A binder for this Neisseriaceae helix-turn-helix domain-containing protein faces a mixed surface, where oily and aromatic side chains lie among charged ones. Covering the oily groups releases water and tends to help, but covering a charge or a backbone polar group is costly unless it finds a new partner.

The target sequence is: MQLNDKVRALRKFHDFSQEEMAAKLGMSTYGYAKIERGIRRLDIPKLNEIAAIFEMDLVELLNFDVEKTMNLIHENKQSIIYHYQINKDSSQNTYIGASELEHEIEKLQLTIAHLNEKLTEKEQQIQQITAQKDREIALLQDLVHTLKQR

The starting binder, a nanobody, is: EVQLLESGGGLVQAGDSLRLSCAASGRTGGIFRNGWFRQAPGKEREFVAAISIVSDTTYYADSVKGRFTISRDNAKNTVYLQMNSLKPEDTAIYYCAASNSIGGLRYRDLDGYDYWGQGTQVTVSS

The predicted pose of the binder on its target:
């Protein structure tokens, strides 16, 4: 995963807009958007500024694992959904602020995108296995037919 | 809610090794950093080691570098502290900590952690 993709993911995990990031970095929103698209090169001082916004050192930013973080967030959201359902069934109410819910929705959208990608991979694997098995069955049927003509 | 449970403490001789474990239960998917702290009698709680789960970056206090190793088993939601070449100065209650913060910059700070265990006693005799 490229560095620009990591910066975009971290911005979303922290619930910052591109405008907010641009303001924190002292640049235009358009200039910041080029960073996330991988069009603008980043020097070490700018990378350190970006890392500091996310409360990271530069090594942490460079080693940040987006997929691992999305998987951790997915596990947490499953736990939150389960707890909410239990509390609703027991007539207990858990307070969740509006901005917290918006943050959770965005994180769930990222998780949904990841899961859809994995579903596509699994569907392709199933198609490949099915095609292989169909070919194997056809070959065995031909062999049986050939042996019976004798 | 996250609950942390330390284990593996005890009484050992100087030069011995111990491995502490910290098992996490509850809503553990929101934990991005783990830490170990310790508190000797009459002293303030101090940083020992930390690990960022999202970057696999590890941090150590100078007093334990080369002797202690922090590691994590993601499948078990358990963080470990391997303590080798133990000294009497390592005698303390050891606390496991966890943070919801993705960034690891505040790994030394007590207020950089959201959840704490009860602590486990480690005593190193001469």
């Amino acid at each position: 995963m490229q560095l620009n993709d990591k910066v975009r993911a971290l911005r979303k995990f922290h619930d910052f807009s591109q405008e907010e990031m641009a303001a924190k970095l002292g640049m235009s929103t358009y200039g910041y958007a080029k960073i996330e698209r991988g069009i603008r090169r980043l020097d070490i001082p700018k990378l350190n500024e970006i890392a500091a916004i996310f409360e990271m050192d530069l090594v942490e930013l460079l080693n940040f694992d987006v997929e691992k973080t999305m998987n951790l967030i997915h596990e947490n959201k499953q736990s939150i959904i389960y707890h909410y359902q239990i509390n609703k069934d027991s007539s207990q109410n858990t307070y969740i602020g509006a901005s917290e819910l918006e943050h959770e929705i965005e994180k769930l959208q990222l998780t949904i995108a990841h899961l859809n990608e994995k579903l596509t991979e699994k569907e392709q694997q199933i198609q490949q296995i099915t095609a292989q098995k169909d070919r194997e069955i056809a070959l065995l049927q031909d062999l049986v037919h050939t042996l019976k003509q004798r | 809610e996250v609950q942390l449970l330390e284990s593996g403490g005890g009484l050992v001789q100087a030069g011995d090794s111990l491995r502490l474990s910290c098992a996490a239960s509850g809503r553990t998917g929101g934990i991005f950093r783990n830490g170990w702290f310790r508190q000797a009698p009459g002293k303030e709680r101090e940083f020992v080691a930390a690990i960022s789960i999202v970057s696999d970056t590890t941090y150590y206090a100078d007093s334990v570098k080369g002797r202690f190793t922090i590691s994590r088993d993601n499948a078990k939601n358990t963080v470990y502290l391997q303590m080798n070449s133990l000294k009497p100065e390592d005698t303390a209650i050891y606390y496991c900590a966890a943070s919801n913060s993705i960034g690891g910059l505040r790994y030394r700070d007590l207020d950089g952690y959201d959840y704490w265990g009860q602590g486990t006693q480690v005593t190193v005799s001469s």

Numbering runs sequentially along each chain, with no antibody scheme. All structures and binding outcomes here are predictions, with no experimental measurements behind them.

At the start, the binder's Phe32 in CDR1 rests on the target's Leu72, Ile73 and Thr69. CDR2 makes polar contacts with the target's Asp57, Glu60 and Lys68, and CDR3 pairs its backbone with the target's Glu55. Each mutant is compared with the parent, meaning the best design so far.

## G30F and S55L

Is the G30F, S55L mutant predicted to hold the target more tightly? Yes, and it becomes the parent. In CDR1, Gly30 had no steady contact, whereas Phe30 lies against the target's Leu72, Ile73 and Asn76. In CDR2, Leu55 keeps the old serine's contact with the target's Glu60 but loses Asn63. The binder shifts, giving up two CDR2 backbone hydrogen bonds while its Arg33 gains a salt bridge to the target's Glu55. Covering oily helix surface plausibly helps, though neither change can be credited alone.

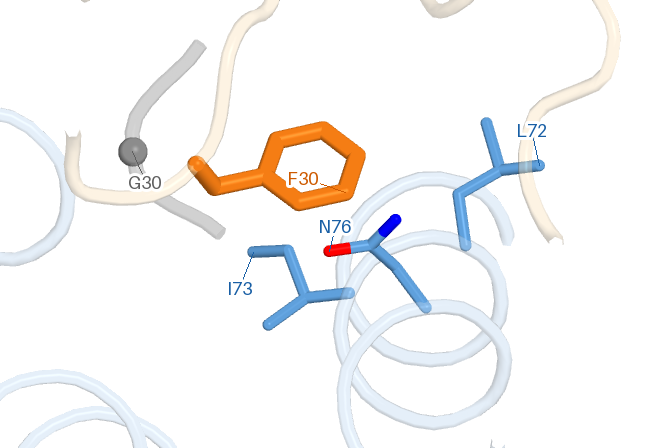
G30F beside the target's Leu72, Ile73 and Asn76, with the old binder laid onto the new pose, the old side chain gray, the new one orange and target residues blue. Here and below, any dashes link polar atoms that lie close in one sampled model; a bond that most other predictions lack is treated as absent in the text.

## G26S and R33Y

Up, down or flat: where do G26S and R33Y send predicted binding? Far down, with no reliable bound arrangement emerging. The binder's Gly26 had no steady contact, but its Arg33 paired with the target's Glu55, a salt bridge that neutral tyrosine cannot make. That loss may be responsible, although serine could also restrict the shape of CDR1.

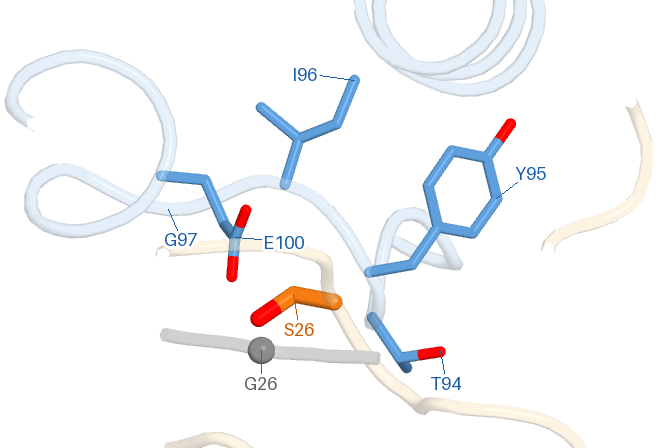
G26S laid onto the parent's pose, with the target's Thr94, Tyr95, Ile96, Gly97 and Glu100.

## F32L

What does F32L do to predicted affinity? It lowers it sharply, and the mutant has no dependable placement on the target. The binder's Phe32 sat against the target's Thr69 and Ile73. Leucine is also oily, so the size and flat face of the ring probably matter, either for covering this helix or for supporting CDR1.

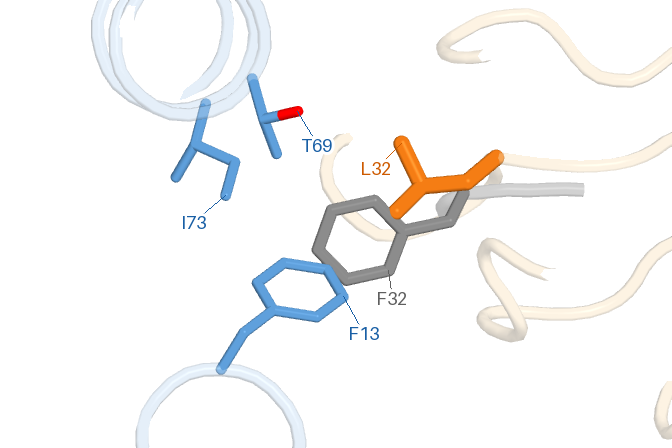
F32L with the target's Phe13, Thr69 and Ile73.

## V54A and L55S

Are V54A and L55S together predicted to strengthen or weaken binding? To weaken it. In CDR2, Ala54 keeps valine's contact with the target's Phe64 but loses Thr69, while Ser55 regains Asn63. The binder shifts and recovers several hydrogen bonds, yet its Phe30 and Ile53 leave the target's Leu72 and its Arg33 salt bridge breaks. The new bonds apparently fail to repay those losses, but the two changes cannot be judged separately here.

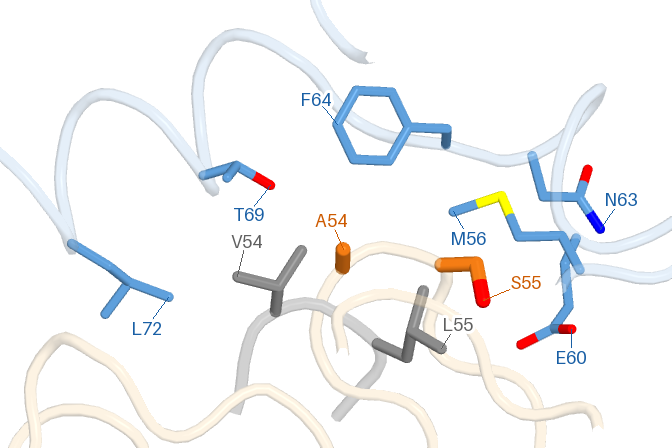
V54A and L55S with the target's Met56, Glu60, Asn63, Phe64, Thr69 and Leu72.

## S101Y

Does the modelled S101Y mutant grip more tightly? Seemingly yes, by a wide margin, and it becomes the parent. Ser101 in CDR3 only grazed the target's His14 and Glu55. Tyrosine settles against both and reaches the target's Phe16 and Phe54 as well. Its broad ring probably covers an aromatic patch that serine was too small to use.

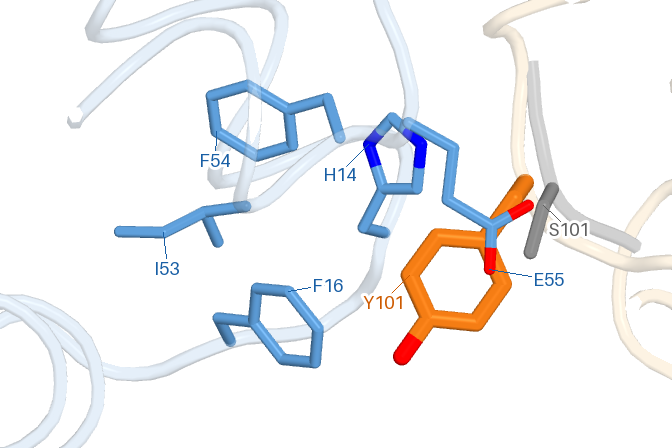
S101Y with the target's His14, Phe16, Ile53, Phe54 and Glu55.

## Y101E and R106N

Does computed binding go up, go down or stay flat with Y101E and R106N? It goes far down, and no trustworthy complex forms in the prediction. Glutamate replaces the CDR3 ring with a negative charge, where that ring lay beside the target's phenylalanines and acidic Glu55. Asparagine removes the salt bridge from the binder's Arg106 to that same Glu55. Either could account for the drop.

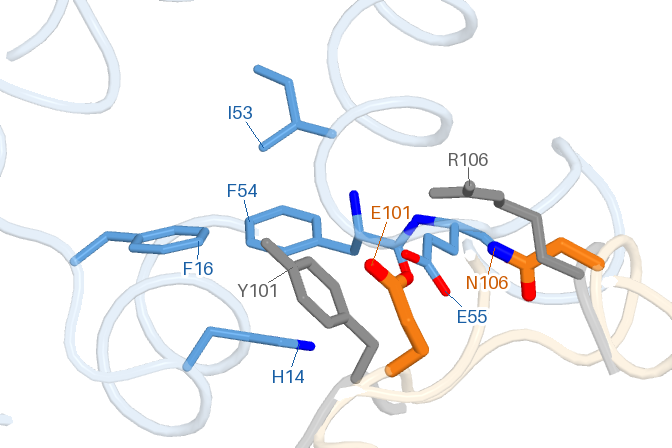
Y101E and R106N laid onto the parent's pose, with the target's His14, Phe16, Ile53, Phe54 and Glu55.

## Y101W and L105W

How do Y101W and L105W affect expected affinity? They lower it. The binder's Trp101 keeps tyrosine's partners and adds a hydrogen bond to the backbone of the target's Phe54. Its Trp105 still meets the target's Glu55, Met56 and Asp57, and now reaches Ala52. However, the binder's Arg33 loses its salt bridge, and its Gly104 loses a hydrogen bond to the target's Glu60. One or both bulky rings may disturb the surrounding fit.

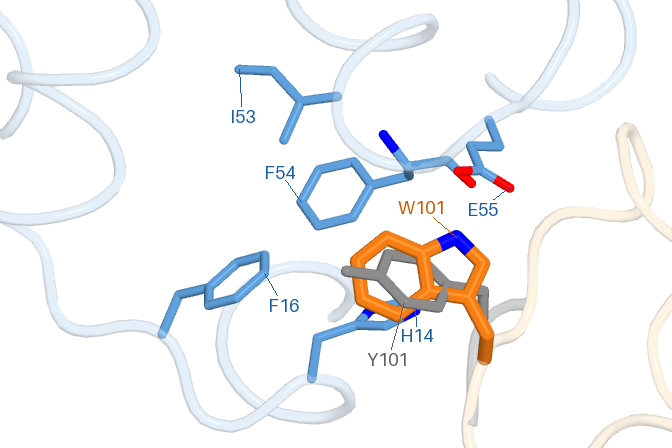
Y101W with the target's His14, Phe16, Ile53, Phe54 and Glu55.

## G29S and Y101S

Do G29S and Y101S strengthen or weaken predicted binding? They weaken it greatly. In CDR1, Ser29 reaches the target's Asn76 and Lys77, where glycine had no steady partner. In CDR3, Ser101 trades the ring's broad contact for a hydrogen bond to the target's Glu55. The binder shifts, pulling its Phe30 off the target's Leu72 and Asn76. Undoing S101Y is the likelier cause, though G29S may contribute.

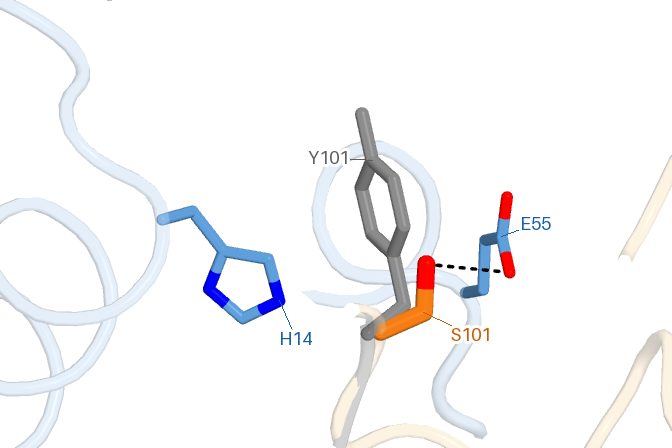
Y101S with the target's His14 and Glu55, the old binder laid onto the new pose.

## L55R

Is the L55R mutant expected to hold on more tightly? No, its predicted grip is far looser. The binder's Arg55 touches the target's Glu60, as leucine did, and adds a salt bridge to it. Meanwhile, Gly104 and Leu105 in CDR3 lose their backbone hydrogen bonds to the target's Glu55. A local charge pair seems a poor exchange for that backbone pairing.

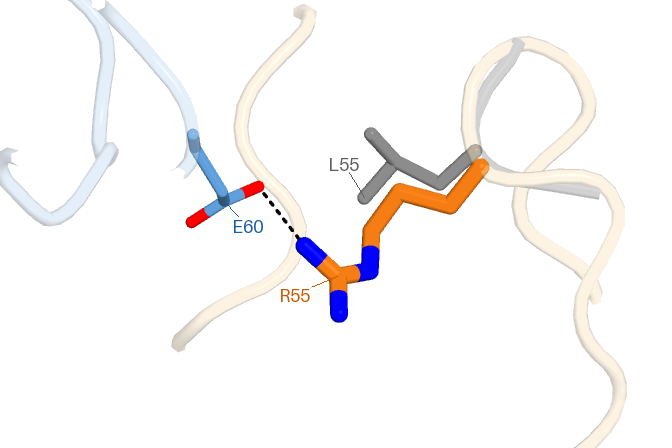
L55R with the target's Glu60, the old binder laid onto the new pose.

## V54A

Is predicted binding up, down or flat with V54A alone? Up, and this mutant becomes the parent. The binder's Val54 pressed on the target's Phe64 and Thr69 and made a backbone hydrogen bond to Lys68, whereas alanine merely brushes them. The binder's Phe32 now reaches the target's Phe13, so trimming the side chain may allow closer seating. The earlier loss with V54A may therefore reflect L55S, although that parent also lacked Tyr101.

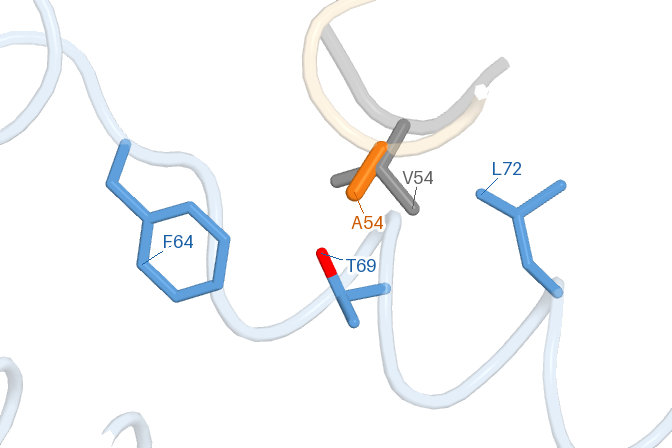
V54A with the target's Phe64, Thr69 and Leu72.

## Y101G

What happens to computed affinity with Y101G? It falls steeply. Of the four target residues that the binder's tyrosine covered, glycine keeps only a faint contact with His14. The binder shifts, and its Gly104 loses the hydrogen bond to the target's Glu60. This single change supports the idea that the ring anchors CDR3, though glycine's flexibility could add to the cost.

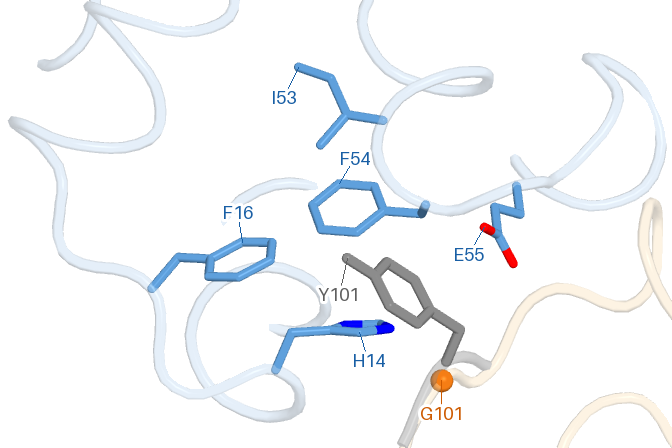
Y101G with the target's His14, Phe16, Ile53, Phe54 and Glu55.

## N100R

Is N100R predicted to strengthen or weaken binding? To weaken it. Asn100 in CDR3 only skims the target's His14, and arginine skims His14 and Phe16 without forming a salt bridge. These marginal contacts do not explain the decline.

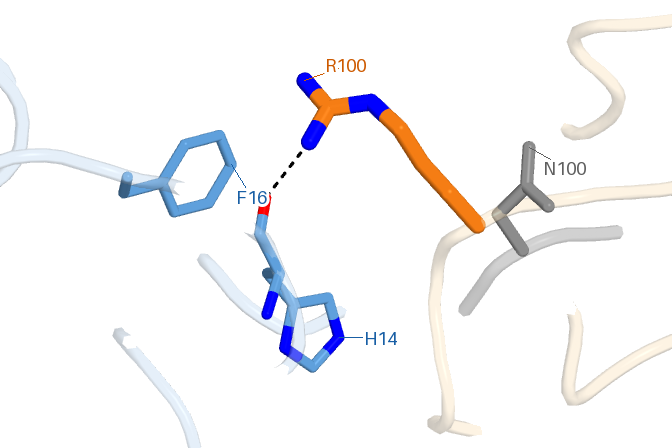
N100R with the target's His14 and Phe16.

## Y101F and G112A

Does the Y101F, G112A mutant cling more tightly in the prediction? Seemingly not; its grip stays similar, and the parent is kept. The binder's Phe101 covers the same four target residues as tyrosine, while its Ala112, like glycine, hardly meets the target's Glu55. Unless the changes offset each other, the ring matters more than its hydroxyl.

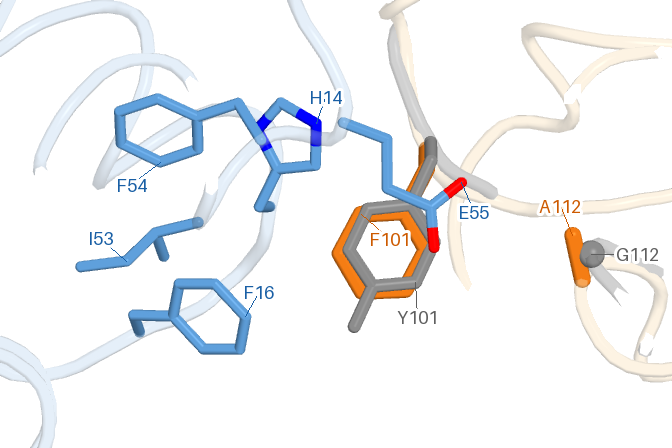
Y101F and G112A with the target's His14, Phe16, Ile53, Phe54 and Glu55.

## N100R and I102V

Up, down or flat: how does modelled binding respond to N100R with I102V? Far down. The binder's Arg100 again makes only glancing contacts. Its Val102 keeps isoleucine's hold on the target's His14 and Phe64 but swaps Phe13 for Leu10, and its Phe30 loses the target's Leu72 and Asn76. The drop exceeds that of N100R alone, suggesting that isoleucine's extra carbon helps seat the binder.

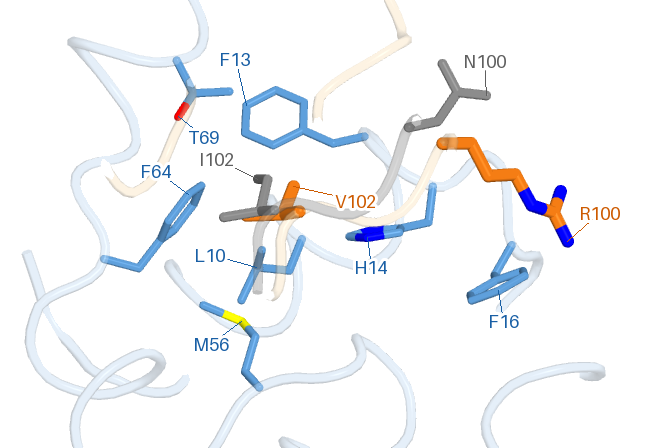
N100R and I102V with the target's Leu10, Phe13, His14, Phe16, Met56, Phe64 and Thr69.

## A54T and Y101F

What do A54T and Y101F do to predicted affinity? They lower it. The binder's Phe101 again keeps the ring contacts. Its Thr54 presses on the target's Thr69, which alanine only brushed, and its Phe32 loses the target's Phe13. Threonine is branched like valine and may bring back the same crowding. It is the likelier cause, though neither change is tested alone.

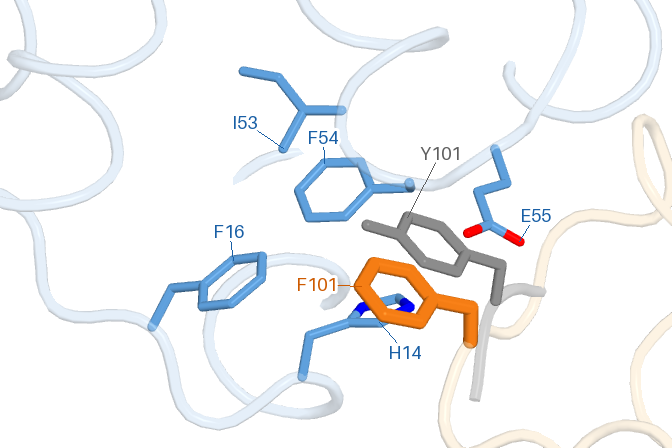
Y101F with the target's His14, Phe16, Ile53, Phe54 and Glu55.

## I53D

Should I53D strengthen or weaken binding, by the prediction? It should weaken it. In CDR2, Asp53 still touches the target's Leu72 and gains a backbone hydrogen bond to Lys68, but the binder's Leu55 leaves the target's Glu60. A carboxylate is probably a poorer neighbor for leucine than the oily isoleucine is.

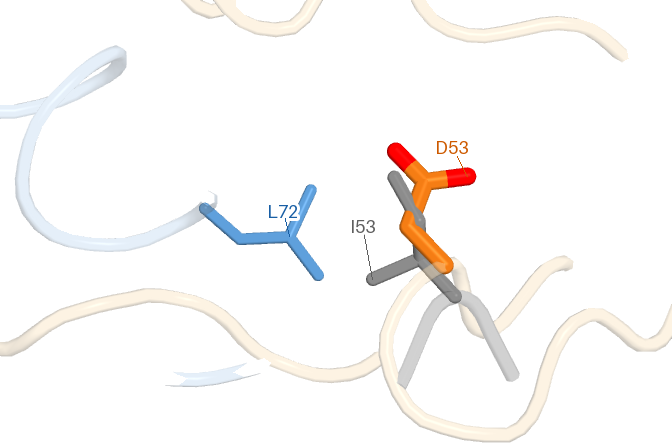
I53D with the target's Leu72.

## What the target asks of a binder

The best design carries G30F, V54A, S55L and S101Y. It is predicted to bind far better than the start, with a confidently modelled interface.

Its sequence is: EVQLLESGGGLVQAGDSLRLSCAASGRTGFIFRNGWFRQAPGKEREFVAAISIALDTTYYADSVKGRFTISRDNAKNTVYLQMNSLKPEDTAIYYCAASNYIGGLRYRDLDGYDYWGQGTQVTVSS

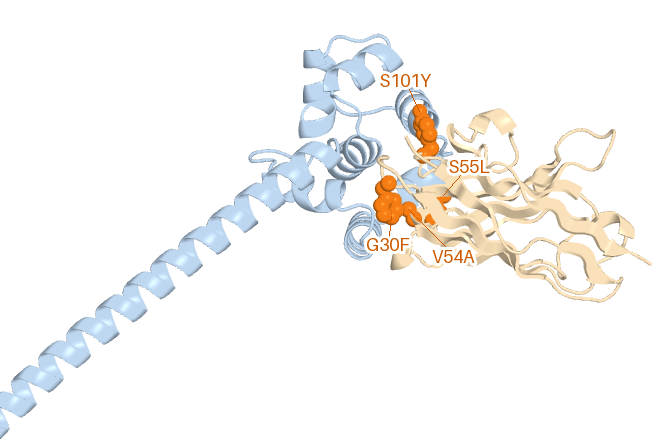
The final complex, with the target pale blue, the binder pale orange and side chains that differ from the start as orange spheres.

The predictions favor an aromatic ring at binder position 101 over the target's His14, Phe16 and Phe54. Tyrosine fits, and phenylalanine appears comparable. Beside it, the binder's Ile102 covers the target's Phe13 and Phe64. Along the target's helix around Leu72 and Ile73, the favored design places Phe30, Phe32 and an oily Ile53, with a small alanine at 54 and leucine at 55.

Its polar contacts center on the target's Glu55, which forms salt bridges with the binder's Arg33 and Arg106 and backbone hydrogen bonds with its Gly104 and Leu105. The binder's Asp56 pairs with the target's Lys68.

In the binder, the predictions argue against removing the ring at 32 or 101, putting aspartate at 53 or arginine at 55 or 100, and probably against branching at 54 or shortening Ile102. An added hydrogen bond or salt bridge is not favored when it costs the existing nonpolar fit or backbone pairing.